Biochemist: The target is a DUF2247 domain-containing protein from Bacillus, possibly just one domain of it: MDLAIHWNSEIEQRKWKYSILMSMREKNNDYDTLLENVANLYSDFNYPEDMKGFIYYLEPDEGYDSSKYTKNENIRRLIDKLDSFLQSEQKALQEV

The starting binder is a nanobody: EVQLVESGGGLVQAGGSLRLSCVASGIILSRIPVAWYRQPPGNERDWVATIHKERTFYADSVKGRFTVSRDNAKNTLYLQMNSLEPEDTATYYCWDAKNNIWGQGTLVTVSS

Here is the predicted structure of the unmutated complex.
């Protein structure tokens, strides 16, 4: 019971985080605004480790130098990482 | 207009310390994410640390040796670098992540 309750609480928070992110992704046509809202959610959820890859002010992938790319290219990279994360979370949460 | 000006770079022996400064104008640093990056000679620009609100983040290679801090009254970002190694040799930049504005950089050379 206690382990199941703990797992359910963690799963519910994970589902809540996913639902908010998905809603932001579906509603926002402006990628700058989307990435800012995602970064605010990151802080609101107390900096979850699984979101670090698409937070615009954190470490890029090893070897990626954002100064060599246009603003739009850098934004696209982060959006692609967000989309990959959402796809992975959708699959993982369906298996729970 | 937003401007960031780094200073404090120089030549230092391995094991030594330096403190870099980044003075901002046109923005309030406490209200945005601000980062330190470094570019070793002939290499890519690497992330070093970020401060956002009261939370700090560090690259694994500098954890425990480097400390980022912010003086809100002076609108200045600092990078305290301790236990410097030759591999820390680079041009150090501060970055306004929100507006995508970079400083001009300050060179740090660590001699063996």
């Amino acid at each position: 019971m206690d382990l199941a309750i703990h797992w359910n609480s963690e799963i519910e928070q994970r589902k809540w985080k996913y639902s908010i992110l998905m809603s932001m992704r579906e509603k926002n046509n402006d990628y700058d605004t989307l990435l800012e809202n995602v970064a605010n959610l990151y802080s609101d959820f107390n900096y979850p480790e699984d979101m670090k890859g698409f937070i615009y002010y954190l470490e890029p992938d090893e070897g990626y130098d954002s100064s060599k790319y246009t603003k739009n290219e850098n934004i696209r990279r982060l959006i692609d990482k967000l989309d990959s994360f959402l796809q992975s979370e959708q699959k993982a949460l369906q298996e729970v | 207009e937003v401007q960031l000006v780094e200073s404090g770079g120089g030549l230092v022996q391995a094991g030594g310390s330096l403190r870099l400064s980044c003075v901002a104008s046109g923005i309030i640093l406490s209200r945005i994410p601000v980062a330190w990056y470094r570019q070793p000679p002939g290499n890519e620009r690497d992330w070093v640390a970020t401060i956002h609100k009261e939370r700090t983040f560090y690259a694994d290679s500098v954890k425990g040796r480097f400390t980022v801090s912010r003086d809100n009254a002076k609108n200045t970002l600092y990078l305290q670098m301790n236990s410097l190694e030759p591999e820390d040799t680079a041009t150090y930049y501060c970055w306004d992540a929100k507006n995508n504005i970079w400083g001009q950089g300050t060179l740090v050379t660590v001699s063996s």

Where do they meet?

Structural biologist: The structures and binding effects are all computed, and none has been tested experimentally. Numbering runs sequentially along each chain, without an antibody scheme.

The site is an aromatic patch of target Y42, Y47, Y56 and Y57, with polar residues around it. Binder P33 in CDR1 and A97 in CDR3 rest against target Y56 and Y57. In CDR2, binder F57 nestles among target Y42, Y47, Y57 and L58. Binder K98 pairs with target E36, while the framework meets target D65 and S67.

Biochemist: Would H52N/R55K be preferred over the starting design?

Structural biologist: Yes, it is predicted to bind better and becomes the parent sequence. Both substitutions lie in CDR2. Binder N52 touches and hydrogen-bonds to target Y57 as histidine does, and binder K55 takes over arginine's contact with target Y47. These unchanged contacts don't explain the gain.

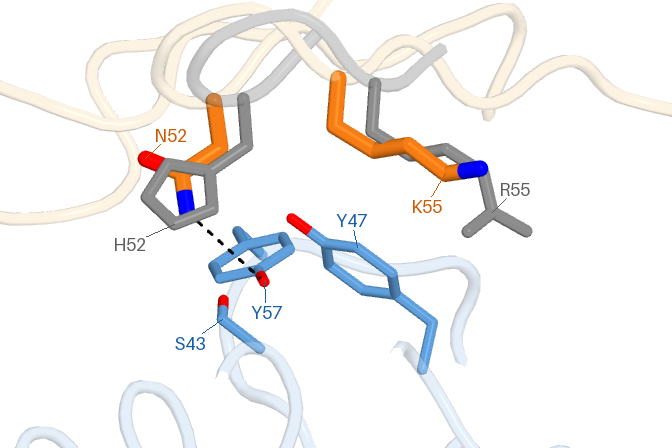
H52N/R55K, with old side chains in gray, new ones in orange, and target S43, Y47 and Y57 in blue. In every panel, a dashed line is a polar contact in that particular model; the description keeps to bonds found in a majority of the models.

Biochemist: Is K55L/A97V a stronger or weaker binder than the parent sequence?

Structural biologist: A far weaker one, by prediction, and it docks differently. Binder residue 55 leaves target Y47 for K27, and binder residue 97 leaves target Y56 and Y57 for Q13 and W16. Branched valine may fit poorly where alanine sits, but either substitution could be responsible.

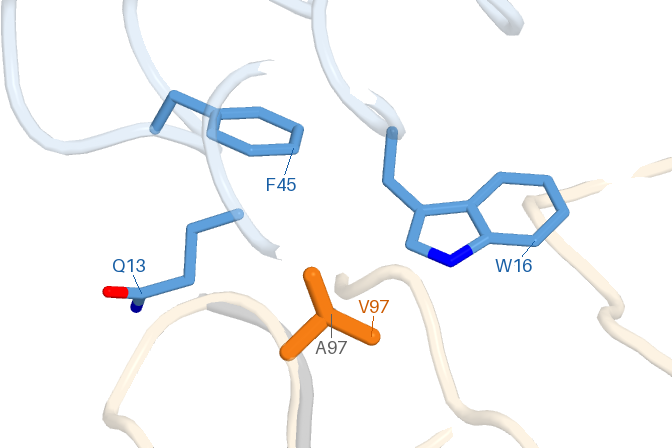
A97V near target Q13, W16 and F45, with the old binder laid onto the new pose.

Biochemist: Does N52I/K98L reduce the binder's hold on the target?

Structural biologist: Yes, the modelled hold is greatly reduced, and no reliable docking emerges. In the parent sequence, N52 hydrogen-bonds to target Y57, while K98 in CDR3 only grazes target E36 and Y56. Hydrophobic replacements cannot offer polar side-chain interactions, which may be the problem.

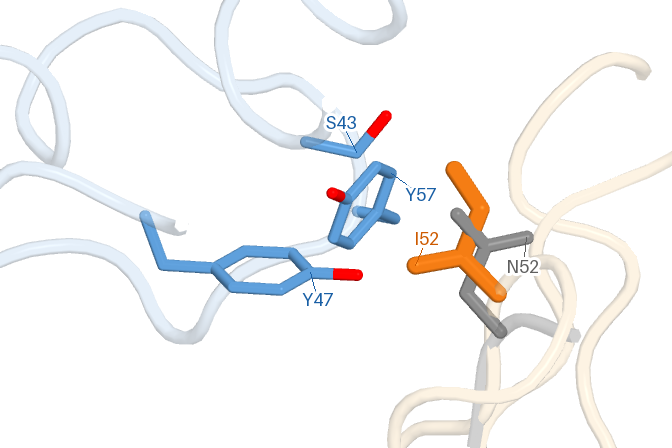
N52I beside target S43, Y47 and Y57.

Biochemist: Does N52L/F57L undermine what the parent sequence does well?

Structural biologist: Yes, predicted binding suffers badly, and the binder's placement is uncertain. Leucine cannot make N52's side-chain hydrogen bond to target Y57, and it lacks the flat ring that binder F57 sets among the target's tyrosines. Either loss could matter.

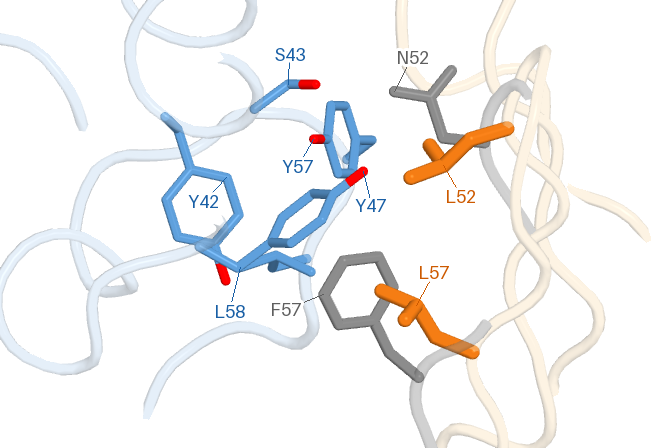
N52L/F57L among target Y42, S43, Y47, Y57 and L58.

Biochemist: Would P33S/A97S be preferred for engaging the target?

Structural biologist: No, the parent sequence is expected to bind far better. Its proline and alanine each contact target Y56 and Y57. Binder S33 keeps only the Y57 contact, and S97 merely brushes the two rings. I infer that these aromatic surfaces suit small nonpolar groups better than hydroxyls.

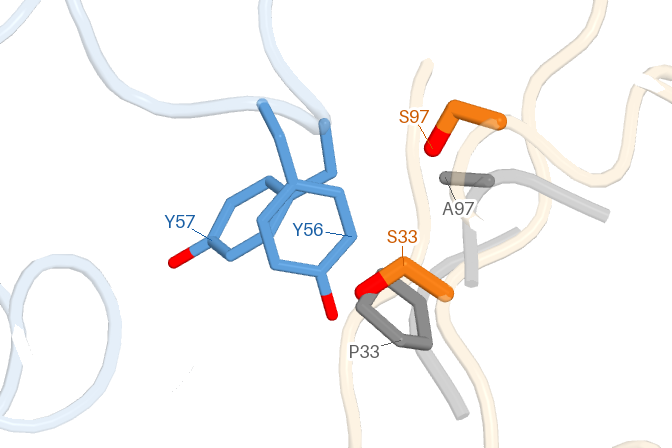
P33S/A97S beside target Y56 and Y57.

Biochemist: Which better describes N52R/A97G, stronger or weaker?

Structural biologist: Stronger in the predictions, so it becomes the parent sequence. Binder R52 gives up the hydrogen bond to target Y57 but still lies against it, and reaches target E36 for a salt bridge and N40 for a hydrogen bond. Glycine loses most of alanine's contact, while binder W95 now meets target Y57. Arginine's reach and charge probably drive the gain, though this round doesn't isolate them.

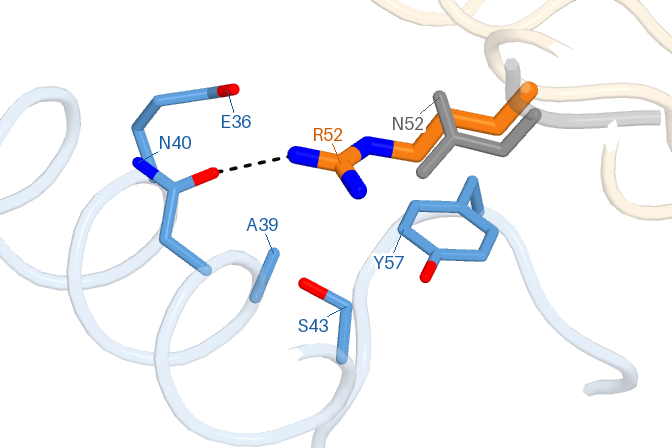
N52R with target E36, A39, N40, S43 and Y57.

Biochemist: Does G97A/N100Y loosen the hold?

Structural biologist: No, the computed hold becomes firmer, and both CDR3 substitutions carry forward. The restored methyl group at binder 97 meets target Y56 and Y57 again. Binder Y100 lies against target K71 and N74, which the smaller asparagine hardly reaches. Binder K98 also regains its salt bridge to target E36, although binder W95 loses its contact. Both substitutions plausibly improve packing.

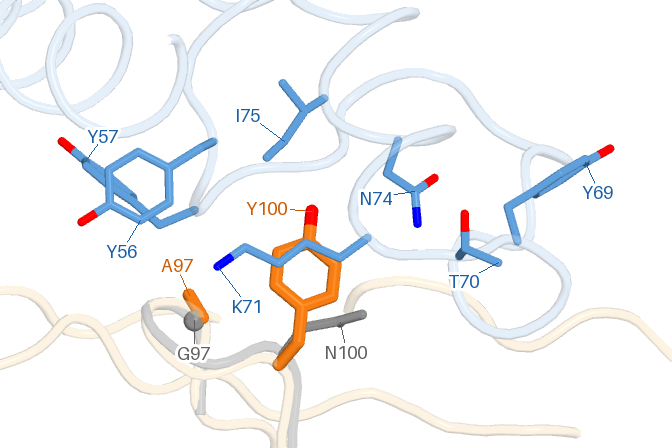
G97A/N100Y with target Y56, Y57, K71 and N74.

Biochemist: Does P33Y/F57D undermine this new parent sequence?

Structural biologist: Yes, severely in the prediction, which yields no dependable binding arrangement. Tyrosine may be too bulky for proline's place against target Y56 and Y57, and aspartate would put a charge where binder F57 fills an aromatic hollow.

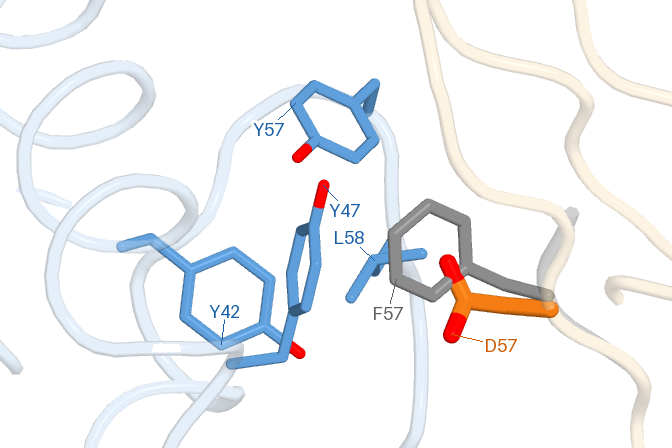
F57D laid onto the earlier design's pose, with target Y42, Y47, Y57 and L58.

Biochemist: Would F57L/A97M be preferred over the parent sequence?

Structural biologist: No, the parent sequence is predicted to bind better. Binder L57 loses target Y42, Y47 and L58, and binder M97 loses target Y56, leaving both on target Y57 alone. Framework contacts shift too, with R45 losing its backbone hydrogen bond to target D65. New contacts, including a hydrogen bond from binder K53 to target N40, apparently don't compensate.

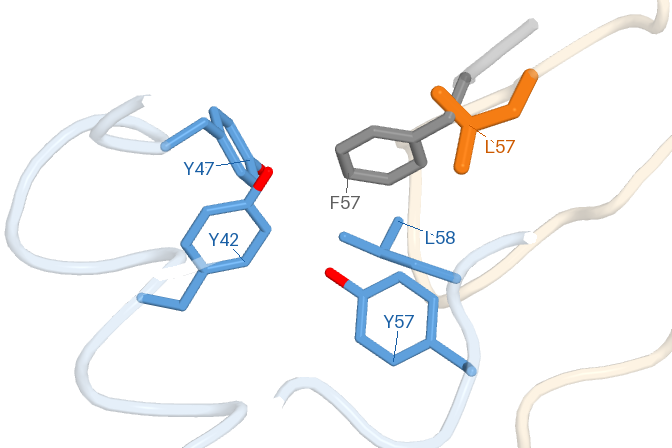
F57L among target Y42, Y47, Y57 and L58.

Biochemist: Is R52M/Y100D a stronger binder or a weaker one?

Structural biologist: Much weaker, as modelled. Methionine stays against target Y57 but loses arginine's polar links to target E36 and N40. Binder D100 finds no lasting contact, even with positively charged target K71, and framework W102 loses target S67. Opposite charge alone seems a poor substitute for tyrosine's broad surface.

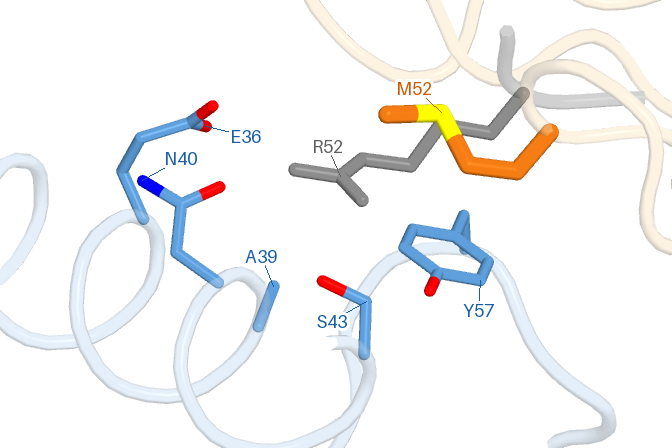
R52M with target E36, A39, N40, S43 and Y57.

Biochemist: Does F57S/K98R reduce how well the binder holds on?

Structural biologist: Yes, the predicted hold drops sharply. Binder R98 keeps the salt bridge to target E36 and adds a backbone hydrogen bond to target K71. However, binder S57 leaves the target's tyrosines and only skims its L58, with which binder W47 also loses contact. The missing phenyl ring is the likelier cause.

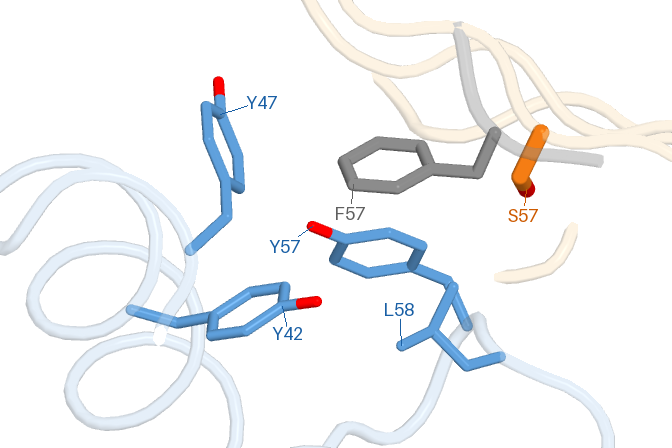
F57S among target Y42, Y47, Y57 and L58.

Biochemist: Does R52H/K55V undermine the existing interface?

Structural biologist: Yes, computed binding is weaker. Binder V55 still touches target Y47, as lysine does. Binder H52 keeps target Y57 but loses target E36 and N40, probably because histidine is shorter than arginine and mostly uncharged.

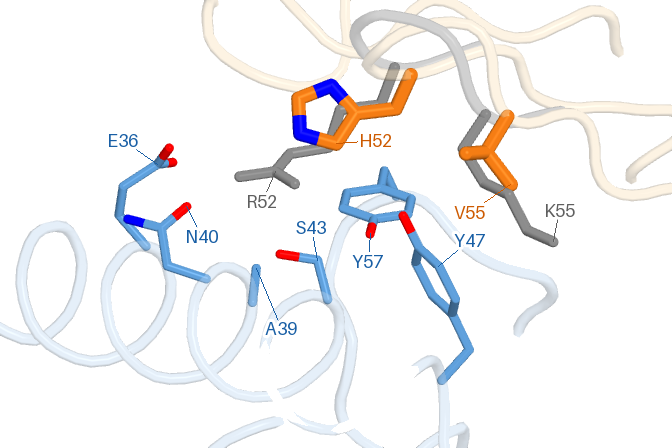
R52H/K55V with target E36, N40, Y47 and Y57.

Biochemist: Would P33L/Y100N be the preferred binder?

Structural biologist: No, the parent sequence is expected to bind far better, and the variant cannot be placed reliably. It gives up proline against target Y56 and Y57 and tyrosine against target K71 and N74. Earlier designs dock with N100, so I suspect the larger leucine disrupts the fit.

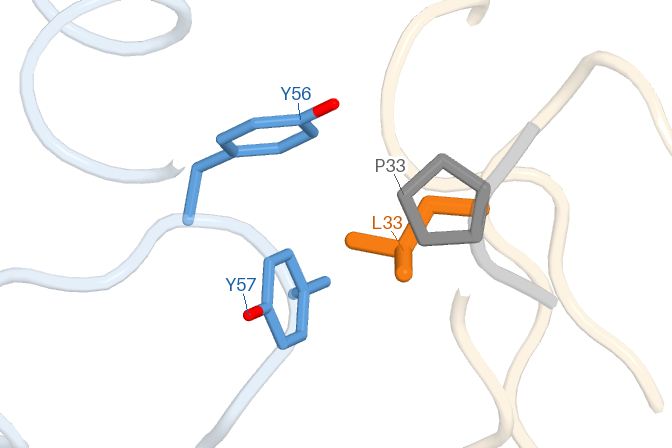
P33L laid onto the earlier design's pose, with target Y56 and Y57.

Biochemist: Which describes I28L/R52H, stronger or weaker?

Structural biologist: Weaker, by prediction. Binder residue 28 in CDR1 makes no persistent target contact in either form, while H52 again lacks the links to target E36 and N40. This points to the value of arginine, though an indirect effect of I28L remains possible.

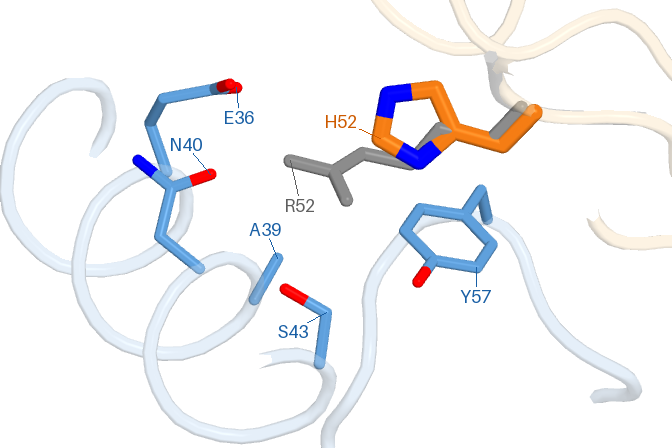
R52H with target E36, A39, N40, S43 and Y57.

Biochemist: Does R52H/A97G lessen the hold?

Structural biologist: Yes, the modelled hold is much reduced. Arginine's polar links disappear, and glycine scarcely reaches target Y56. Binder K98 loses its salt bridge and Y100 loses target N74, although binder W95 gains target Y57. The drop exceeds those in the other R52H rounds, suggesting that alanine helps seat CDR3 and that the earlier N52R/A97G gain comes despite glycine.

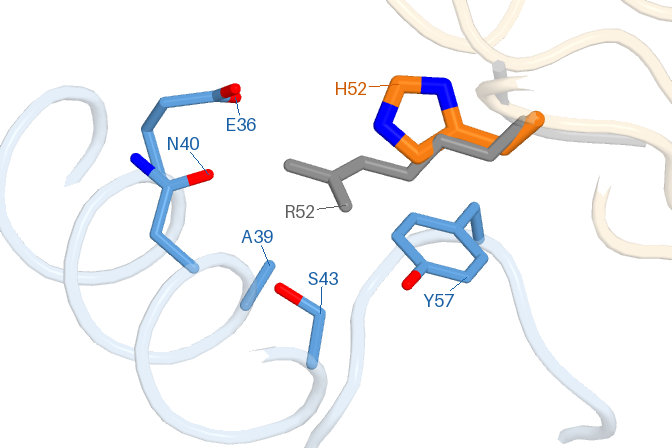
R52H beside target E36, N40 and Y57.

Biochemist: Does T50V/K55R undermine the parent sequence?

Structural biologist: No, it keeps pace in the predictions, and the parent sequence stays. In CDR2, valine preserves threonine's packing against target Y57 but cannot hydrogen-bond to its backbone. Binder W47 now bonds to that backbone and touches target P60, perhaps compensating. Either side chain at binder 55 contacts target Y47.

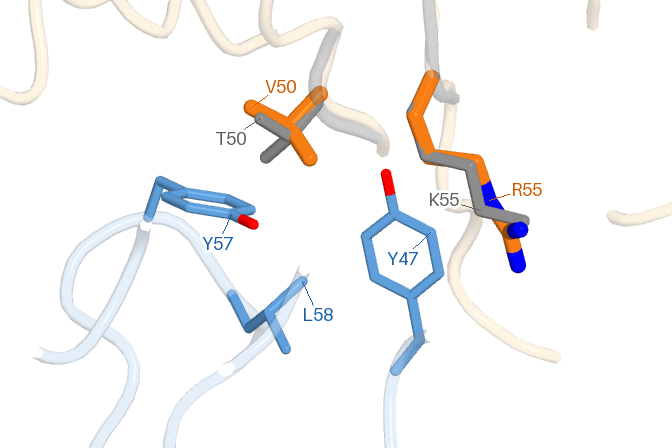
T50V/K55R with target Y47, Y57 and L58.

Biochemist: Would P33G/Y100R be preferred for engaging the target?

Structural biologist: No, the parent sequence has the better computed binding. Binder G33 loses target Y56 and only grazes Y57, and glycine may also loosen CDR1. Binder R100 keeps target K71 and trades N74 for I75, but brings a positive charge near that lysine. Either change could contribute.

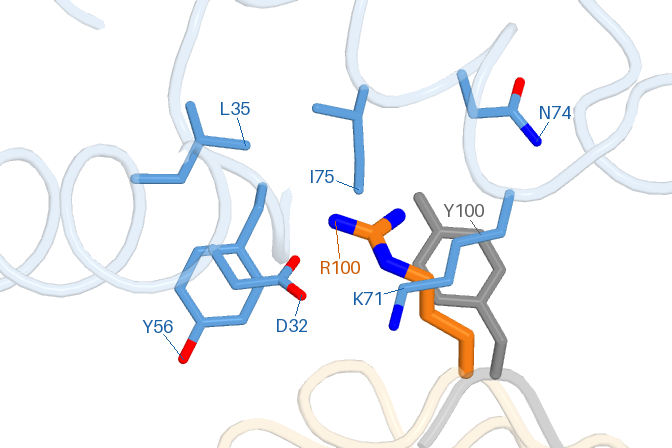
Y100R with target Y56, K71, N74 and I75.

Biochemist: Is R52Y/K55R stronger or weaker than the parent sequence?

Structural biologist: Weaker, as predicted. Binder Y52 rests against target Y57 without arginine's bonds to target E36 and N40, while binder R55 keeps target Y47. Aromatic packing at position 52 apparently cannot replace those polar interactions.

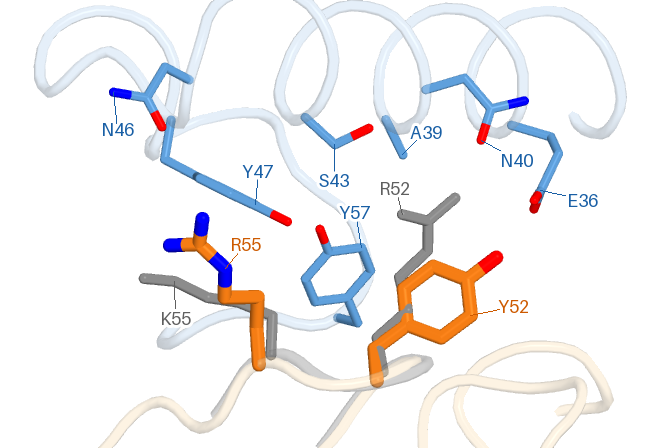
R52Y/K55R with target E36, N40, Y47 and Y57.

Biochemist: Which design is best overall?

Structural biologist: The one from the G97A/N100Y round, which differs from the start by H52R/R55K/N100Y. It is predicted to bind far better than the starting design, with a confidently modelled interface.

Its sequence is: EVQLVESGGGLVQAGGSLRLSCVASGIILSRIPVAWYRQPPGNERDWVATIRKEKTFYADSVKGRFTVSRDNAKNTLYLQMNSLEPEDTATYYCWDAKNYIWGQGTLVTVSS

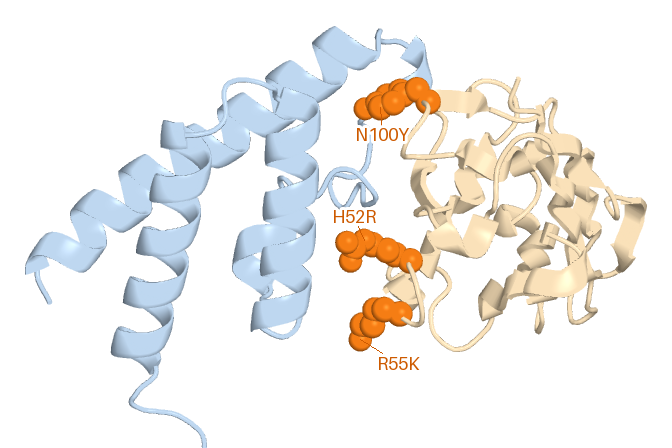
The whole final complex, with the target in pale blue, the binder in pale orange and the H52R/R55K/N100Y side chains as orange spheres.

Biochemist: What does this target want from a binder?

Structural biologist: The predictions favor close packing around target Y56 and Y57, with polar anchors alongside. Because the substitutions come in pairs, each position's preference is an inference. On the binder, compact P33 and A97 suit those two rings, and aromatic F57 fills the neighboring hollow. Long, positive R52 connects target Y57 with E36 and N40, binder K98 adds another salt bridge to E36, and Y100 offers a broad ring to target K71 and N74. Framework E44, R45, W47 and W102 extend the contact surface.

Binder positions 50 and 55 appear more tolerant, accepting valine and arginine together. The predictions argue against adding bulk or polarity at binder 33 and 97, trimming either to glycine, removing the rings at 57 and 100, or replacing R52 with a side chain that cannot pair with target E36.